An arginine on a helix of bacterial ribonuclease III, an enzyme that cuts double-stranded RNA, meets both leucines and glutamates of a 76-residue minibinder. The surrounding site includes more of that helix and nearby target loops.

Target sequence: MNEHSSFSLAYLGDSFFELWCRQKILQSLKNSRQVHLNVVQLVRCQTQAHLARMIHPLLNNEEEIIYRQGRNSKTISPPKHAAIKDYREATGFECLVGYWYLGKQIKRFEELMKRPEIVAYLKSALPFKILVPDSA

Starting binder: MKLRVPFDLSDADMERILDLFERNLPGFDREAVARDPDMFETLVDALLEEEGYPAIDEFDSPEELMAAVEEIFASQ

The two are predicted to dock like this:
Amino acid sequence: MNEHSSFSLAYLGDSFFELWCRQKILQSLKNSRQVHLNVVQLVRCQTQAHLARMIHPLLNNEEEIIYRQGRNSKTISPPKHAAIKDYREATGFECLVGYWYLGKQIKRFEELMKRPEIVAYLKSALPFKILVPDSA
Amino acid sequence: MKLRVPFDLSDADMERILDLFERNLPGFDREAVARDPDMFETLVDALLEEEGYPAIDEFDSPEELMAAVEEIFASQ
């Protein structure tokens, strides 16, 4: 049951996704600069847009509504240098993450992020290689 | 490469930046960064911010940007 605006969902989702990314990278790397630079890459809208496109076919009906409302929101201003379609896709993704966070459904988010194709994509998108074997 | 800066960065300047990252930061994925102009720009901008330099789009010339990046890695 969603009682929150797309702004509120994306606002919270942005923060939770970054926290999750920080925790994920810290499992593999200790050097603060490498950790920071990898996290910056993971949270940019191009990465989030790609994740959104990969998970879109896996969404249930309620998730689809949340995603589409976020993607189509006019109240969220794009960064001046980002492609508008990537920014919109990323906003949809952040709304999903915020929705799962507020609905105590983080397990759903984590199940999607653990899919082998998602793990492989994220590893390939990092400026600093993580040392964990690419077995997923 | 299509960067936010008001000037074009030469291939030589780009290779030099990539070389500095590769020499100084273990595990650097040179090919991934070289293929992605947004990743490259985001990475350099984040390095500049961490070290207290102006944002990448606040530089007026490639010479100024290169000097800043060189200084960061020289000061290790």

All structures and outcomes here are computed predictions, and none has been confirmed by experiment.

The arginine is target R33. Binder helix 3 lies along its helix, while a binder loop pairs backbone to backbone with target P127 and K129. Each variant makes one binder mutation in the parent, the best design so far, and only improvements are carried forward.

## Variant 1: E50D

Binder E50, in helix 3, rests against target R33 and forms a salt bridge with it. Would you expect E50D to loosen the predicted hold?

Result: No, the hold is about the same. The shorter aspartate only grazes target R33 and H36. Binder T42 gains contact with target R44, and binder D57 a salt bridge to target K80, which may offset the lost bridge.

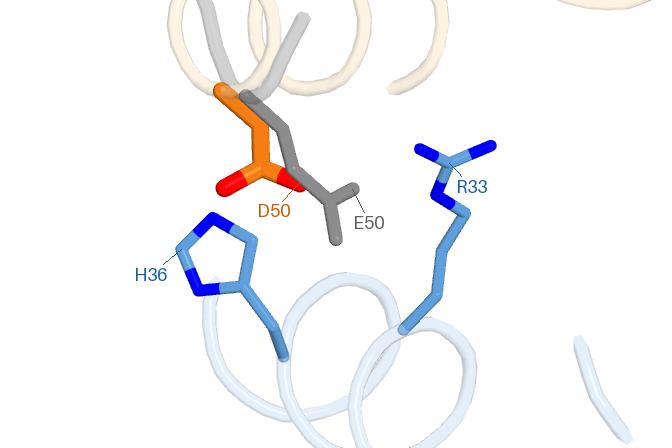
E50D beside target R33 and H36, with the old side chain gray, the new one orange and target residues blue. These views use one predicted model apiece and draw its polar contacts as dashes; the text goes by what most predictions agree on, which may be fewer bonds.

## Variant 2: M39K

Binder M39, in helix 3, lies against target Q41 and A125. Is the effect of M39K on predicted affinity positive, negative or null?

Result: Negative. The binder can no longer be placed reliably. A charge is probably unwelcome where methionine provides nonpolar packing.

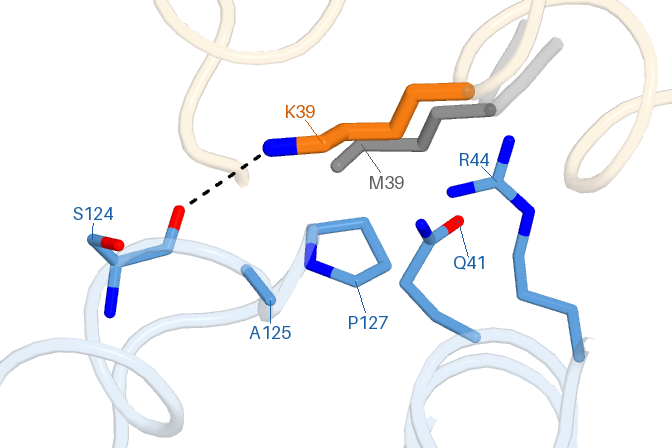
M39K with target Q41, A125 and P127.

## Variant 3: D29W

Binder loop residue D29 shares a backbone hydrogen bond with target P127 and touches target K129. Is predicted binding lower or higher after D29W?

Result: Much lower. No dependable arrangement emerges, so the cause is uncertain. Tryptophan may disturb the loop shape needed for backbone pairing.

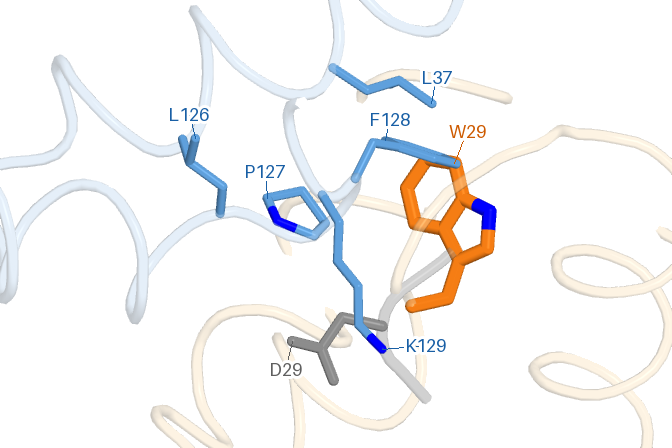
D29W laid onto the parent's pose, with target P127, F128 and K129.

## Variant 4: D29V

D29V puts a small, branched side chain at the same spot beside target P127 and K129. Would you expect it to loosen the modelled hold?

Result: Yes, it loosens, and the pose is again uncertain. Bulk alone cannot explain both replacements. Aspartate may support the loop's shape or complement the charge of target K129.

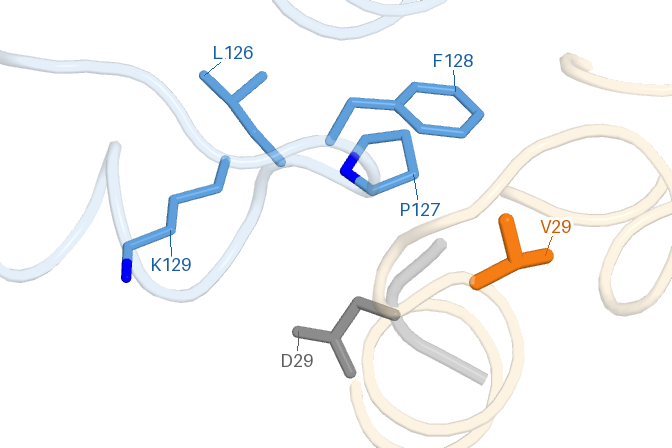
D29V with target P127, F128 and K129.

## Variant 5: P26E

Binder loop residue P26 hydrogen-bonds through its backbone to target Q34. Is the predicted effect of P26E on affinity positive, negative or null?

Result: Essentially null. Glutamate keeps the backbone bond, which apparently does not need the proline ring.

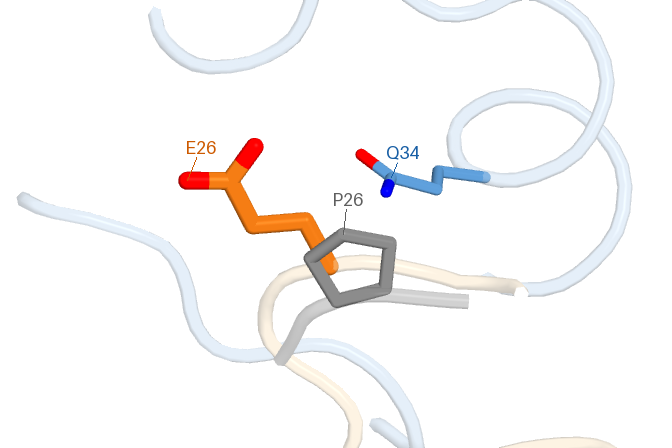
P26E beside target Q34.

## Variant 6: D38E

Binder D38, in helix 3, has a salt bridge to target R44 and a hydrogen bond to target Q46. Is computed binding lower or higher after D38E?

Result: Neither; essentially the same. The hydrogen bond goes, the bridge stays, and binder T42 gains contact with target R44. These changes may be minor or may cancel.

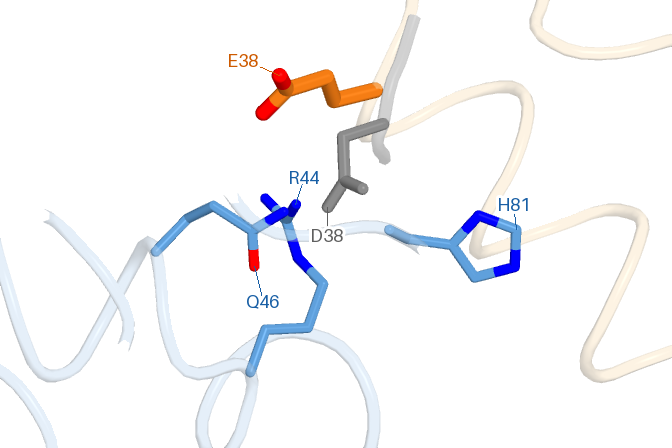
D38E with target R44, Q46 and H81.

## Variant 7: G27V

Binder loop residue G27 pairs its backbone with that of target K129. Would you expect G27V to loosen the predicted hold?

Result: No, it hardly changes. The pairing survives, and binder F28 gains contact with target P127. The loop seems to have room for a side chain here.

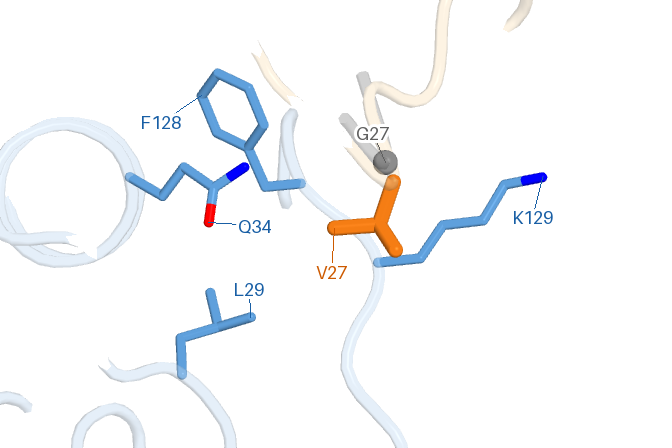
G27V with target Q34, F128 and K129.

## Variant 8: R4K

Binder R4, in a loop near the chain's start, leans on target H81. Is the effect of R4K on modelled affinity positive, negative or null?

Result: Essentially null. Lysine makes no lasting contact with the target, suggesting that the original contact contributes little.

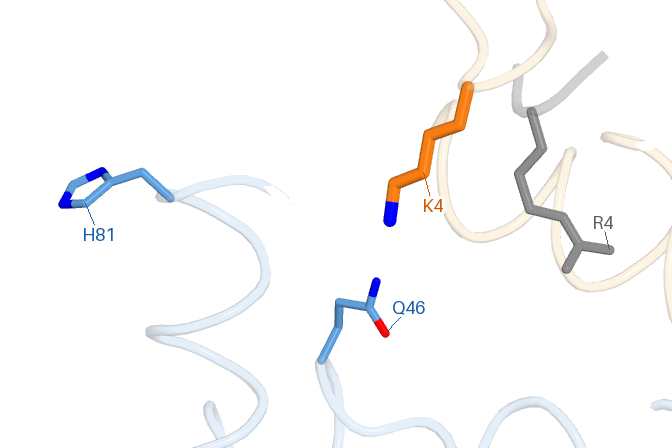
R4K with target Q46 and H81.

## Variant 9: E50F

E50F replaces the glutamate bridged to target R33 with an aromatic residue. Is predicted binding lower or higher afterward?

Result: Higher, and this variant becomes the parent. The ring lies against target S32, R33 and H36. Binder F21 also gains contact with target F128, and binder M39 with target L126. Arginine and histidine have flat groups that can stack with aromatic rings, and such packing probably outweighs the salt bridge.

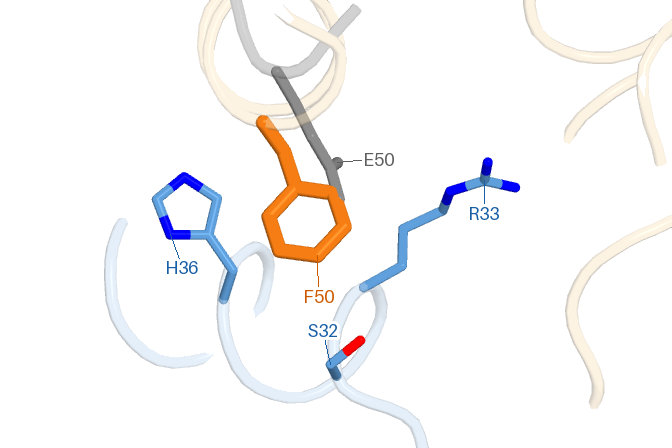
E50F with target S32, R33 and H36.

## Variant 10: A46G

Binder A46, in helix 3, touches target V40. Would you expect A46G, which removes its methyl group, to loosen the modelled hold?

Result: No, it tightens it, and A46G joins E50F in the parent. The glycine backbone hydrogen-bonds to target H36, and binder T42 meets target V40, although binder D38 loses its bridge to target R44. Glycine usually destabilizes helices, but here it may allow a closer approach.

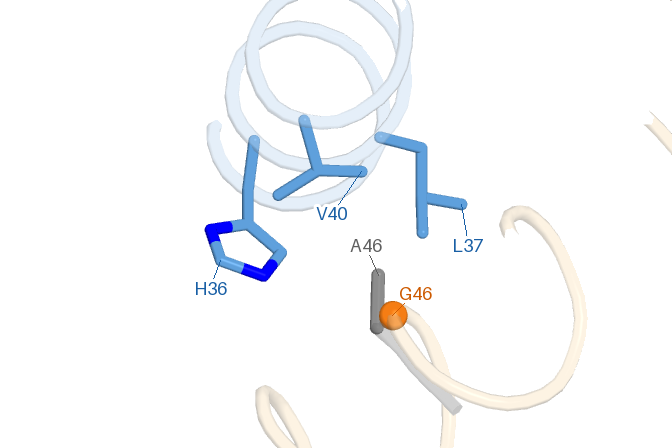
A46G with target H36, L37 and V40.

## Variant 11: G46L

Binder G46 now bonds through its backbone to target H36. Is the effect of G46L on predicted affinity positive, negative or null?

Result: Strongly negative, with no reliable placement of the binder. Since glycine also outperforms alanine, the likely explanation is a gap too narrow for leucine.

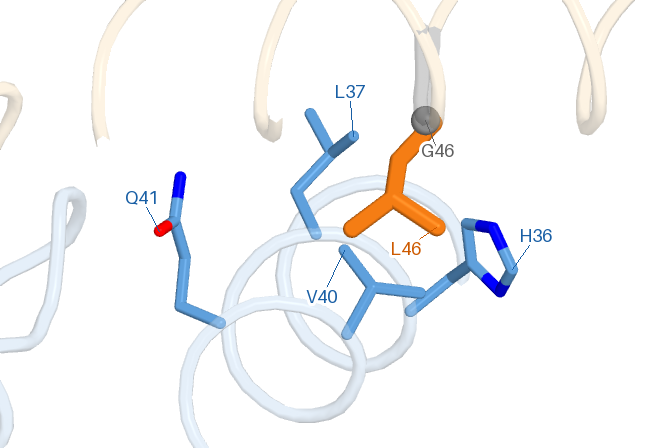
G46L laid onto the parent's pose, with target H36, L37, V40 and Q41.

## Variant 12: F50I

Binder F50 covers target S32, R33 and H36. Is computed binding lower or higher after F50I, which keeps the position nonpolar?

Result: Lower. Isoleucine touches the same residues, and binder D38 regains its bridge to target R44, so the contacts do not explain the drop. A branched side chain may fit less closely than a flat ring.

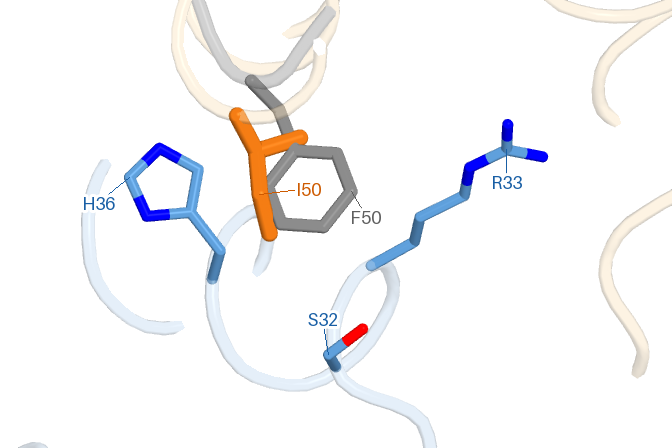
F50I with target S32, R33 and H36.

## Variant 13: L25E

Binder loop residue L25 sits against target R33 and F128. Would you expect L25E to loosen the predicted hold?

Result: No, it tightens it, and the parent now carries L25E, A46G and E50F. Glutamate forms a salt bridge with target R33 and a hydrogen bond with target Q34 while still touching target F128. It probably suits this mixed surface by adding polar bonds while its carbon stem retains some packing.

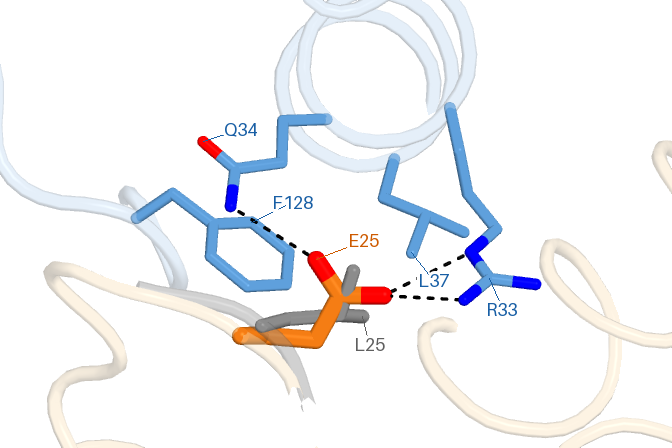
L25E with target R33, Q34 and F128.

## Variant 14: R4S

Binder R4 still rests on target H81. Is the effect of the small, uncharged replacement R4S on modelled affinity positive, negative or null?

Result: Essentially null. Serine also touches target H81, so neither length nor charge seems necessary.

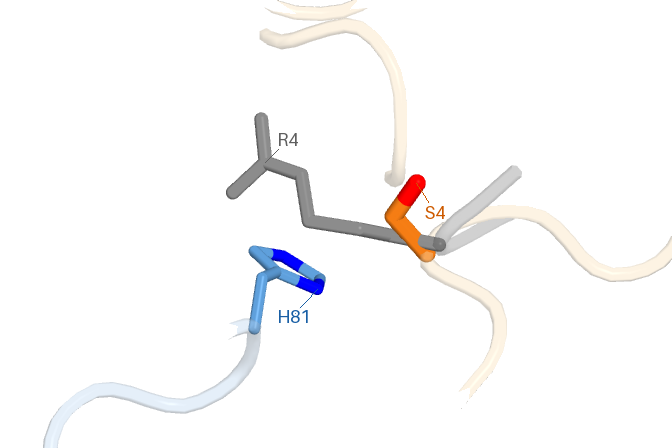
R4S beside target H81.

## Variant 15: R4V

R4V swaps the arginine touching target H81 for a nonpolar residue. Is predicted binding lower or higher afterward?

Result: Neither; about the same. Valine keeps the contact. With lysine and serine also tolerated, this position appears indifferent to the chemistries tried.

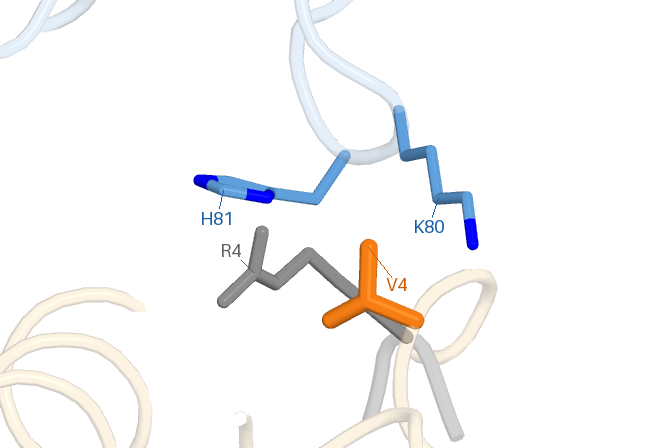
R4V with target K80 and H81.

## Variant 16: F50I alongside E25

With binder E25 present, binder F50 still contacts target S32, R33 and H36. Would you expect F50I to loosen this parent's modelled hold?

Result: Yes, it loosens. Isoleucine reaches target R33 and H36 but not S32, and binder G46 loses its bond to target H36. The ring may help seat this stretch of helix.

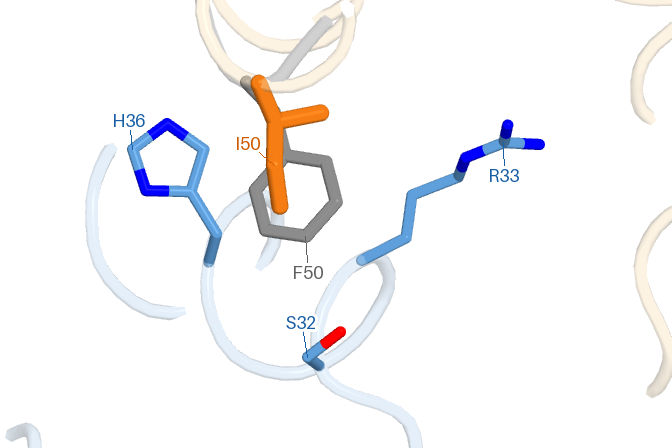
F50I beside target S32, R33 and H36.

## Variant 17: D57S

Binder loop residue D57 forms a salt bridge with target K80 and both touches and hydrogen-bonds to target H81. Is the effect of D57S on predicted affinity positive, negative or null?

Result: Essentially null, although serine keeps no stable target contact. The contacts do not explain this tolerance; perhaps competition from water makes these polar bonds worth little.

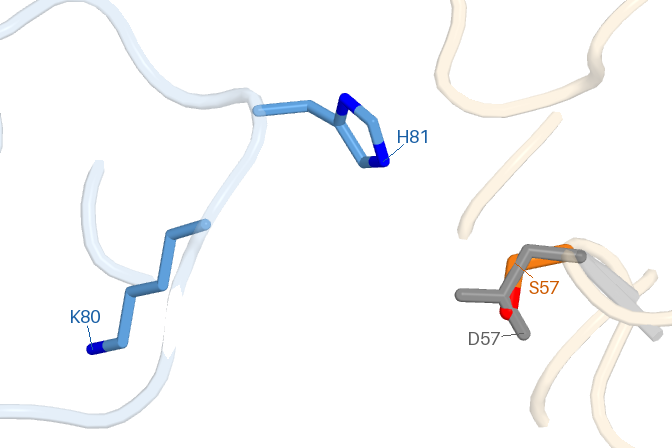
D57S with target K80 and H81.

## Variant 18: D38Q

In this parent, binder D38 only brushes target R44 and Q46. Is computed binding lower or higher after D38Q?

Result: Neither; essentially the same. Glutamine settles against target Q46. With the salt bridge already gone, removing the charge probably costs little.

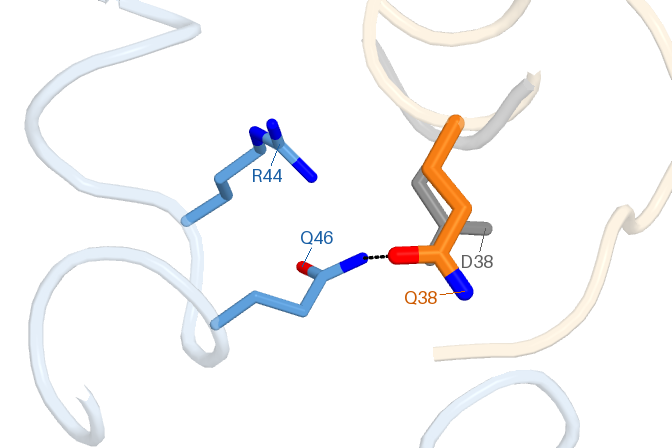
D38Q with target R44 and Q46.

## Variant 19: F50E

F50E restores the starting glutamate in place of the ring against target S32, R33 and H36. Would you expect it to loosen the predicted hold?

Result: Yes, it loosens greatly. Glutamate touches only target R33, without its former salt bridge. Binder M39, T42 and G46 lose contacts with target L126, V40 and H36, respectively, suggesting that the ring supports the fit along helix 3.

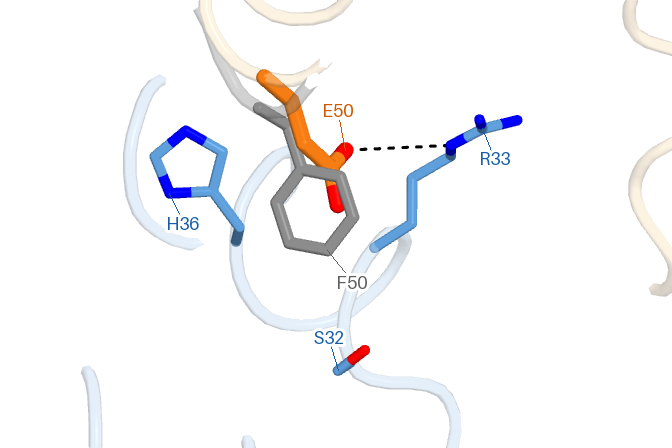
F50E with target S32, R33 and H36.

## What this target wants

The best design is variant 13, combining L25E, A46G and E50F. It is predicted to bind far better than the starting binder, and its interface is modelled with confidence.

Final binder: MKLRVPFDLSDADMERILDLFERNEPGFDREAVARDPDMFETLVDGLLEFEGYPAIDEFDSPEELMAAVEEIFASQ

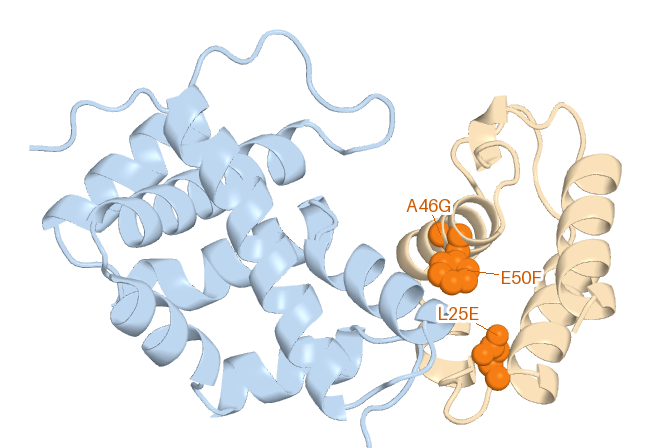
The final complex, with the target pale blue, the binder pale orange and the side chains changed by L25E, A46G and E50F as orange spheres.

The predictions favor a close fit around target R33 and H36. That means an aromatic ring at binder position 50, glycine at 46, and glutamate at 25 to engage target R33 and Q34. They also favor keeping binder M39 for nonpolar packing against target A125 to P127, and binder D29 in the loop that pairs with the target's backbone. Binder F21, F28 and L43 pack around target F128, but their importance is untested.

Binder positions 4, 26, 27, 38 and 57 tolerate the replacements tried, sometimes even when polar bonds vanish. The predictions argue against lysine at binder position 39, tryptophan or valine at 29, bulk at 46, and isoleucine or an acidic side chain in place of the ring at 50.